# Substitutions in a minibinder against a bacterial EVE domain-containing protein

Target, a bacterial EVE domain-containing protein: MPARQYWLMKSEPEECSIDTLAQSVSQCLPWTGVRNYQARNFMRDAMQVGDGVLFYHSSCPQPGVAGLAEVASAAYLDATQFDPASPYFDARSQREAPRWLHVDVRFVRKTRLLGLAEMRAQPGLAGMTLLRPGNRLSITPVTPAEWQLILELLERT

Starting binder: RIDEDDFPEEDLIDDFKFEMNQMSQEALEEYLEIFEDLAKNRPGEMSKADFLFLKVLREYLKELRAKQ

All structures and outcomes here were computed rather than measured, with each effect judged by comparing predicted interfaces.

## p.Phe35Tyr

Binder Phe35, in helix 2, rested against target Gly134 and Arg136. With tyrosine there, predicted binding stayed put, so the starting design remained the baseline. Tyr35 kept the packing and added hydrogen bonds to Arg136 and the Gly134 backbone, which perhaps only repaid the cost of desolvating its hydroxyl.

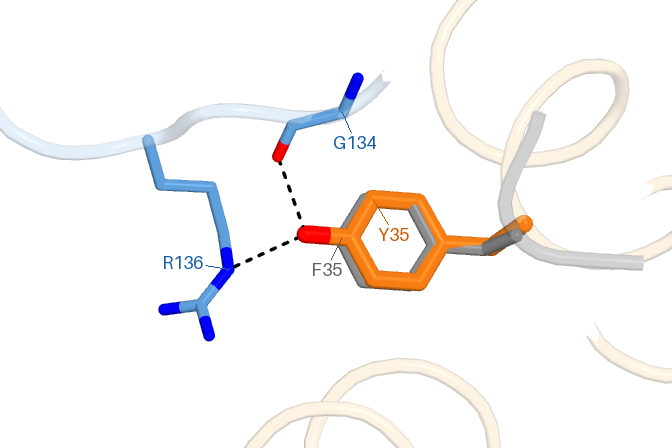
p.Phe35Tyr, with the old side chain gray, the new one orange, and target Gly134 and Arg136 blue. Each close-up shows one of several predicted models, with close polar atoms joined by dashes; some don't hold up in repeat predictions, and the text doesn't count them.

## p.Asp11Glu + p.Asp50Gly

Binder Asp11 (helix 1) and Asp50 (helix 3) formed salt bridges with target Arg99 and Arg136, respectively. With both substitutions in place, the binder was predicted to underperform the baseline. It could not be placed reliably. Glycine removes a charge and can loosen a helix, but neither substitution was tested alone.

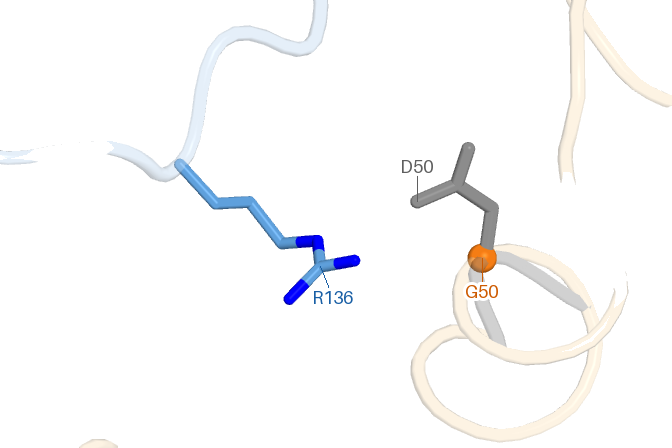
p.Asp50Gly, laid onto the baseline pose, with target Arg136.

## p.Ile2Tyr

Ile2, in the binder's N-terminal loop, lay against target Gln38. The tyrosine mutant behaved as the baseline's equal in the model. Tyr2 contacted target Gln38 and Phe42 and hydrogen-bonded to Gln38 through its backbone, while binder Asp15 lost its bridge to target Arg99, possibly cancelling any gain.

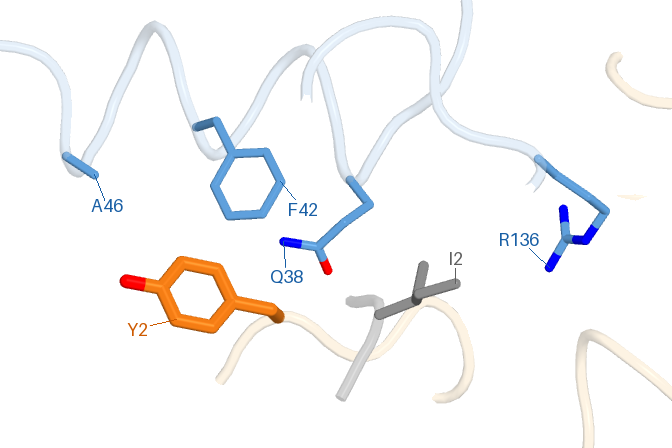
p.Ile2Tyr with target Gln38, Phe42, Ala46 and Arg136.

## p.Asp11His + p.Ile34Thr

Binder Asp11 paired with target Arg99, and Ile34 (helix 2) leaned on target Pro133. Predicted binding held steady. The His11 backbone hydrogen-bonded to target Arg92 and Thr34 still reached Pro133, suggesting that neither original side chain was essential.

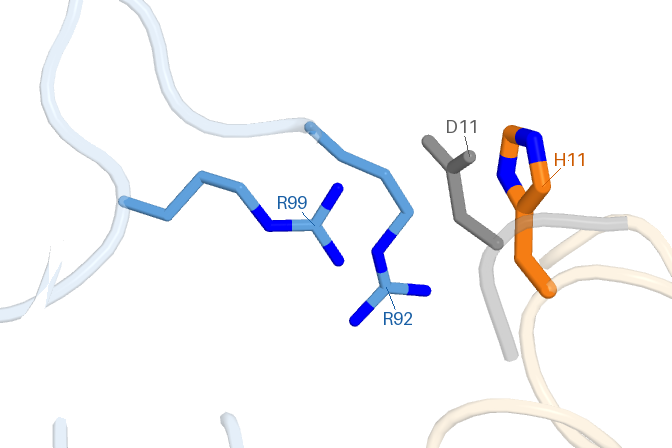
p.Asp11His with target Arg92 and Arg99.

## p.Ile34Val

This substitution trimmed a carbon from the binder side chain covering target Pro133. With valine in place, the modelled binder matched the baseline. Val34 only grazed target Gly134, so the proline contact probably contributed little here.

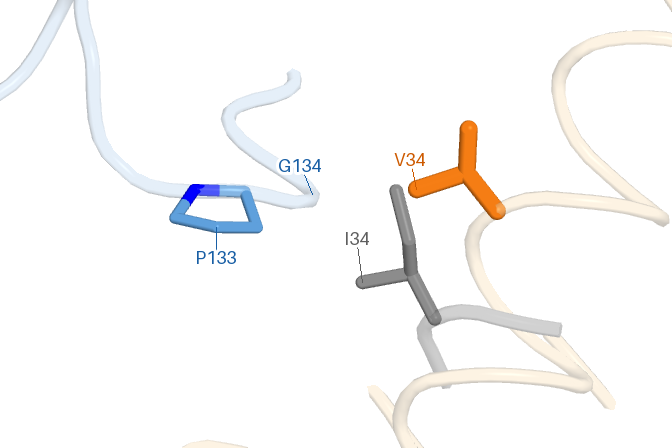
p.Ile34Val with target Pro133 and Gly134.

## p.Asp3Ser + p.Tyr31Arg

Binder loop residue Asp3 brushed target Gln38, while Tyr31 (helix 2) hydrogen-bonded to the target's Asn135 backbone. The mutant was computed to be an equivalent binder. Ser3 had no lasting contact and Arg31 just reached target Arg136, so that hydrogen bond seemed dispensable.

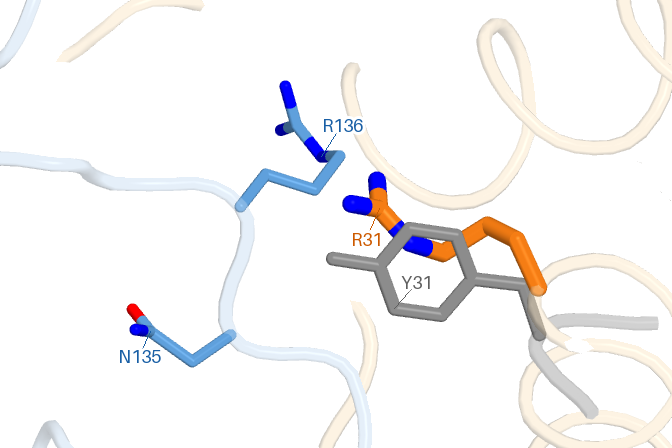
p.Tyr31Arg with target Asn135 and Arg136.

## p.Phe18Ala

Binder Phe18, in helix 1, made only glancing contact with target Pro87. With alanine there, predicted binding went down, and no dependable pose emerged. So slight a contact hardly explains the loss; the ring may have supported the helix or supplied useful hydrophobic bulk.

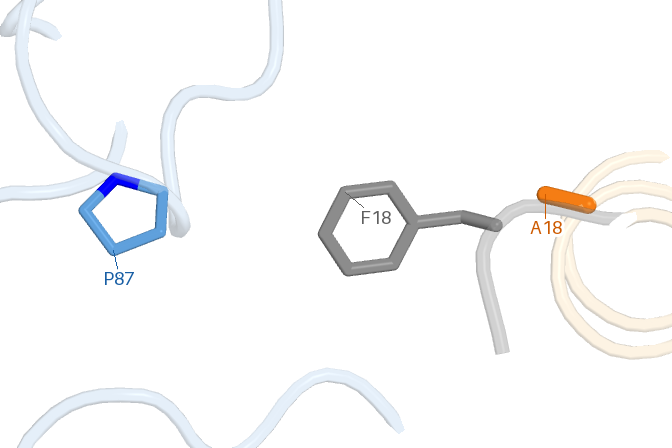
p.Phe18Ala with target Pro87.

## p.Asp3Asn + p.Phe35Tyr

Binder Asp3 skimmed target Gln38, and Phe35 sat against target Gly134 and Arg136. With both replaced, the binder was predicted to match the baseline. Asn3 found no steady partner, and Tyr35 again hydrogen-bonded to Gly134 and Arg136. Binder Glu4 lost its hydrogen bond to target Asn36, perhaps an even trade.

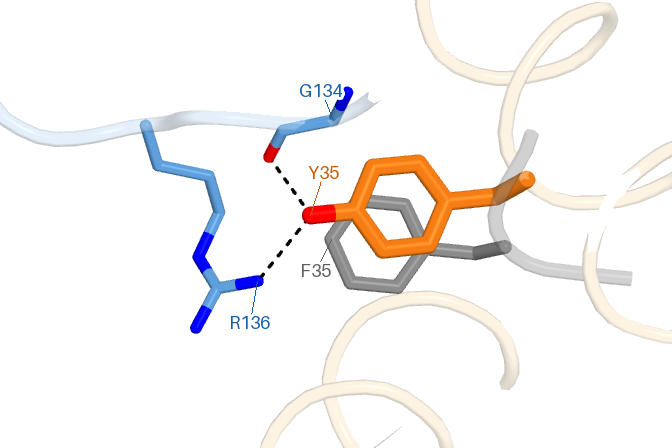
p.Phe35Tyr with target Gly134 and Arg136.

## p.Glu4Ile + p.Glu19Phe

Binder loop residue Glu4 hydrogen-bonded to target Asn36 and formed a salt bridge with Arg136; binder Glu19 (helix 1) lightly touched target Arg35 and Asn36. The mutant modelled as a compromised binder, with an uncertain pose. Replacing acids with hydrophobic groups probably suited this arginine-rich surface poorly, though their separate effects are unknown.

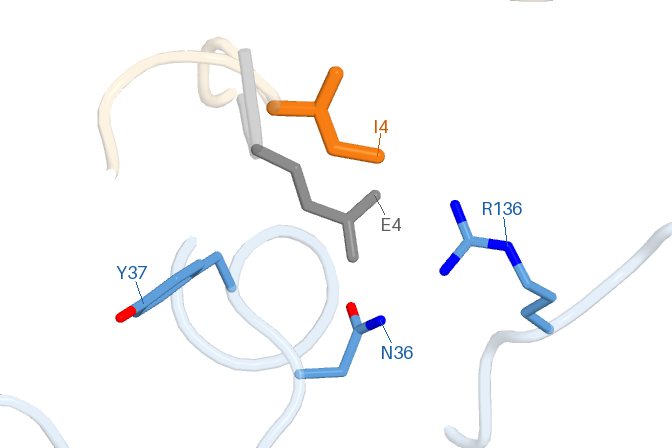
p.Glu4Ile, laid onto the baseline pose, with target Asn36, Tyr37 and Arg136.

## p.Asp50Glu

This substitution lengthened the binder's helix 3 acid that paired with target Arg136. Predicted binding fell, and the model settled on no clear pose. Since the charge was unchanged, aspartate's shorter reach probably mattered, which also fits the loss in the mutant carrying Gly50.

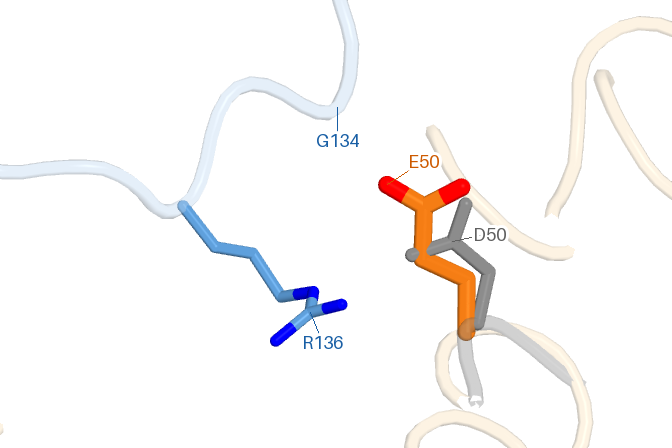
p.Asp50Glu, laid onto the baseline pose, with target Gly134 and Arg136.

## p.Ile2Asn + p.Asp11Tyr

Binder Ile2 contacted target Gln38, and Asp11 bridged to target Arg99. With the pair substituted, the binder appeared level with the baseline in the prediction. Asn2 merely brushed target Gln38 and Arg136, as Tyr11 did target Tyr37. Both positions again looked tolerant.

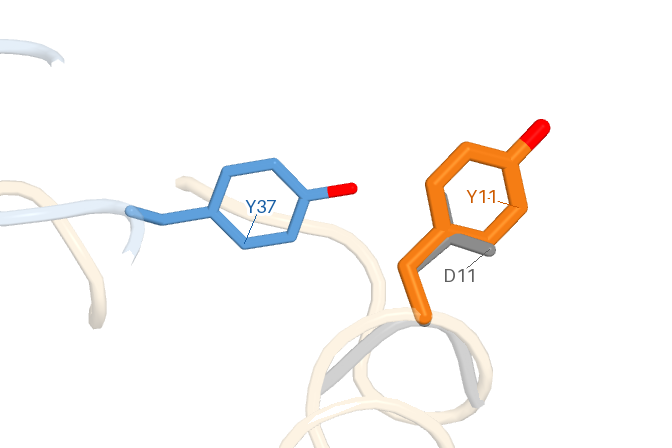
p.Asp11Tyr near target Tyr37, with the old binder laid onto the new pose.

## p.Asp3Arg + p.Phe35Tyr

Binder Asp3 had marginal contact with target Gln38, while Phe35 covered target Gly134 and Arg136. The mutant behaved as an equivalent binder in the model. Arg3 formed a salt bridge with target Asp45, and Tyr35 made its usual hydrogen bonds. Possibly offsetting these, binder Glu4 and Asp15 lost their bonds to target Asn36 and Arg99, respectively.

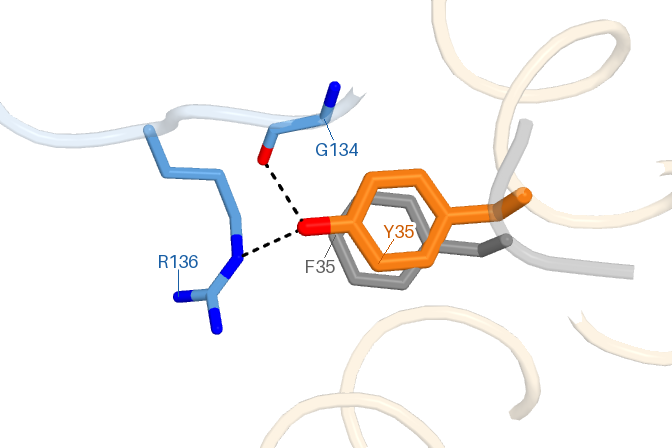
p.Phe35Tyr beside target Gly134 and Arg136.

## p.Ile2Asn + p.Asp15Gln

Binder Ile2 rested on target Gln38, and Asp15 (helix 1) formed salt bridges with target Arg92 and Arg99. Predicted binding rose sharply, and this mutant became the baseline.

Asn2 only grazed Gln38, but Gln15 settled against target Asn36 and Tyr37 and hydrogen-bonded to the Tyr37 backbone. Binder Gln22 gained a hydrogen bond to the target's Pro87 backbone, while binder Glu4 lost its bond to Asn36. Glutamine is longer than aspartate and can donate hydrogen bonds, a plausible explanation, although it was never tested alone.

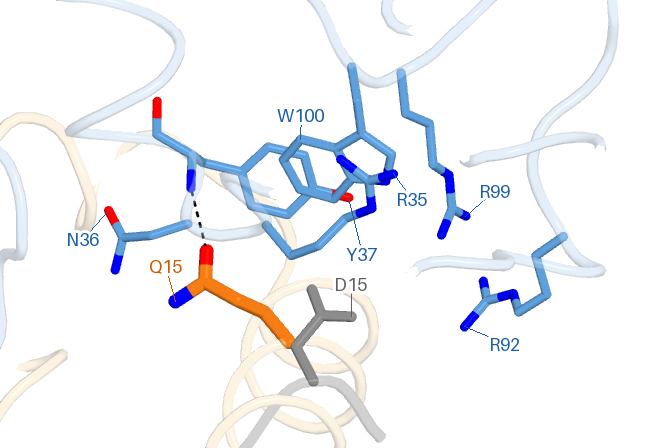
p.Asp15Gln with target Asn36, Tyr37, Arg92, Arg99 and their neighbours.

## p.Ile34Tyr + p.Phe53Tyr

Binder Ile34 lay on target Pro133, and Phe53 (helix 3) on target Arg136. With both tyrosines in place, the binder was predicted to fall far below the baseline. Both contacts survived, and Tyr34 also reached target Gly134. However, binder Phe16 and Phe35 came away from Arg136, and binder Gln22 lost its bond to target Pro87. The extra bulk may have shifted the binder.

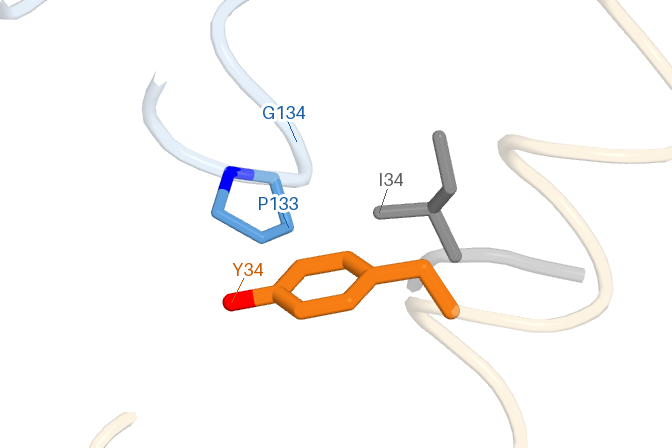
p.Ile34Tyr with target Pro133 and Gly134.

## p.Gln22Phe + p.Phe35Tyr

Binder Gln22 (helix 1) hydrogen-bonded to the target's Pro87 backbone, and Phe35 contacted target Gly134 and Arg136. The mutant modelled as an improved binder and became the baseline.

Phe22 nestled against target Pro87 and Tyr88, and Tyr35 added its hydrogen bonds. Binder Tyr31 gained packing against Gly134 and Arg136, while binder Leu38 left target Pro133. A ring suits a proline and tyrosine patch, and p.Phe35Tyr alone had been neutral earlier, which hints at Phe22 without excluding a joint effect.

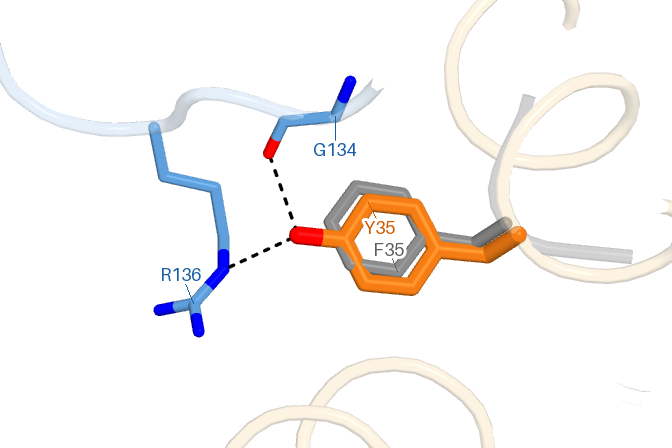
p.Phe35Tyr alongside target Gly134 and Arg136.

## p.Asp14Glu + p.Phe18Trp

In binder helix 1, Asp14 packed against target Arg92 and formed a salt bridge with it, while Phe18 now lay against target Arg35 and Tyr88. Predicted binding dropped steeply. Glu14 kept Arg92 and added a bridge to target Arg99, but Trp18 lost Tyr88, and binder Asp11 left target Tyr37. Together with the alanine result, this suggests a size preference at position 18, though Glu14 may share the blame.

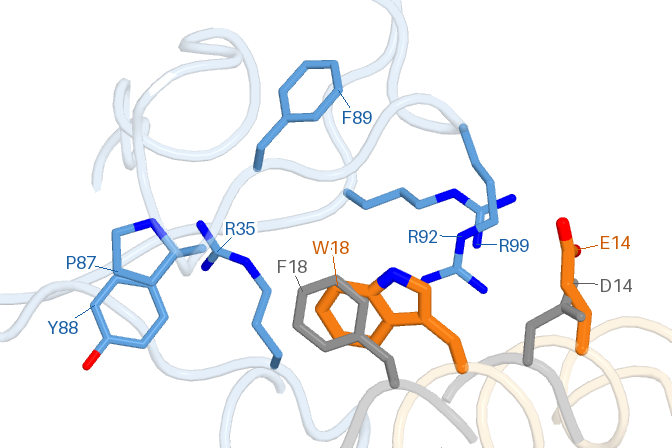
p.Asp14Glu + p.Phe18Trp with target Arg35, Tyr88, Arg92, Arg99 and their neighbours.

## p.Phe22Arg + p.Phe53Tyr

Binder Phe22 covered target Pro87 and Tyr88, and Phe53 touched target Arg136. With both substitutions in place, the modelled binder matched the baseline. Arg22 still lay against Tyr88, perhaps standing in for the ring. Tyr53 kept Arg136, although binder Tyr31 and Tyr35 stopped packing against it. This tolerance casts suspicion on Tyr34 in the earlier double-tyrosine mutant.

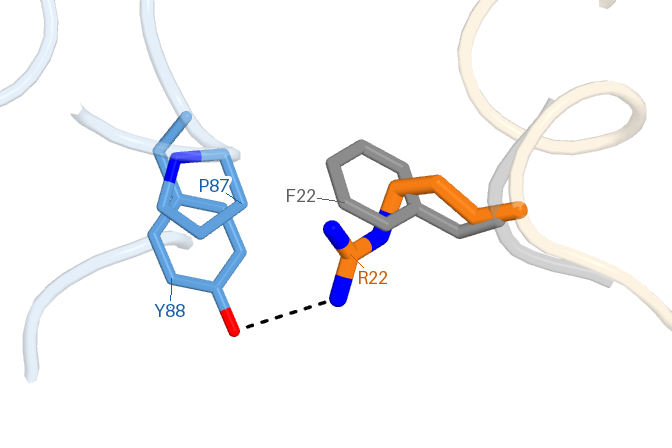
p.Phe22Arg with target Pro87 and Tyr88.

## p.Arg1Asn

Arg1, at the tip of the binder's N-terminal loop, had no stable target contact. With asparagine there, predicted binding went up, giving a new baseline. Asn1 had no stable contact either, but binder Asn2 now packed against target Gln38 and made backbone-mediated hydrogen bonds with it. Binder Tyr35 lost its packing against target Arg136. The benefit was presumably indirect, perhaps from less positive charge near a basic surface.

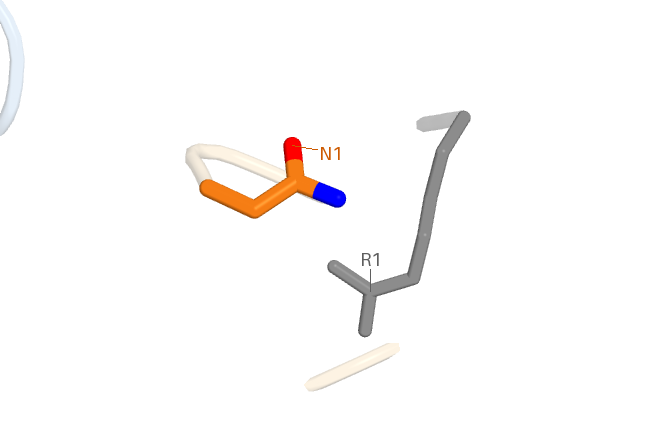
p.Arg1Asn, with the old binder laid onto the new pose and no target residue close enough to draw.

## p.Glu4Met + p.Phe22Tyr

Binder Glu4 touched target Gln38 and bridged to target Arg136, while Phe22 rested on target Pro87 and Tyr88. The mutant behaved as a severely compromised binder in the prediction. Met4 contacted target Tyr37 and Gln38 without the salt bridge, and Tyr22 traded its packing for a hydrogen bond to the Pro87 backbone. Binder Asn2 lost its hydrogen bonds to Gln38, and binder Asp11 left Tyr37. Both mutants lacking Glu4 fared poorly, suggesting that it anchors the loop, but each carried a second substitution.

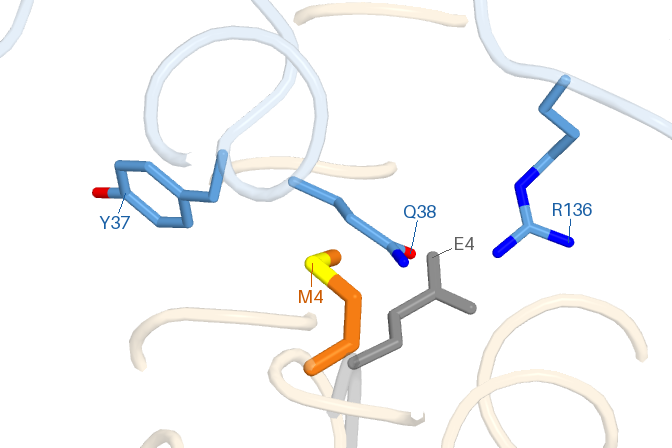
p.Glu4Met with target Tyr37, Gln38 and Arg136.

## What this target wants from a binder

The best design carried p.Arg1Asn + p.Ile2Asn + p.Asp15Gln + p.Gln22Phe + p.Phe35Tyr and was predicted to bind far better than the start, with a confidently modelled interface.

Final binder: NNDEDDFPEEDLIDQFKFEMNFMSQEALEEYLEIYEDLAKNRPGEMSKADFLFLKVLREYLKELRAKQ

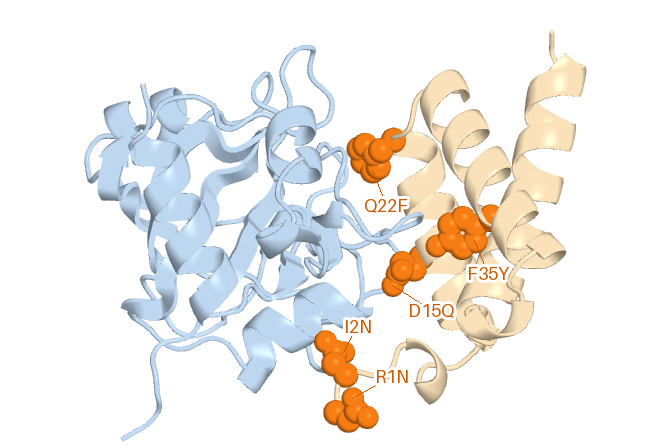
The final complex, with the target pale blue, the binder pale orange and side chains that differ from the start as orange spheres.

The predictions favor surrounding target Arg136 with binder acids, Glu4 and specifically Asp50, and with aromatic side chains at positions 16, 31, 35 and 53. Along binder helix 1, they favor a neutral amide at 15 against target Asn36 and Tyr37, phenylalanine at 18 against target Arg35 and Tyr88, and a side chain at 22 that packs against Tyr88. Binder Asp14 supplies the salt bridge to target Arg92. At the binder's N-terminus, they prefer asparagine to arginine at position 1, with Asn2 hydrogen-bonding to target Gln38 and Asn41.

They disfavor lengthening binder Asp50 or shrinking Phe18. Paired substitutions also caution against glycine at 50, hydrophobic replacements for Glu4, tryptophan at 18 and tyrosine at 22 or 34. Extra hydrogen bonds or salt bridges were no guarantee of better predicted binding, especially when existing packing was lost.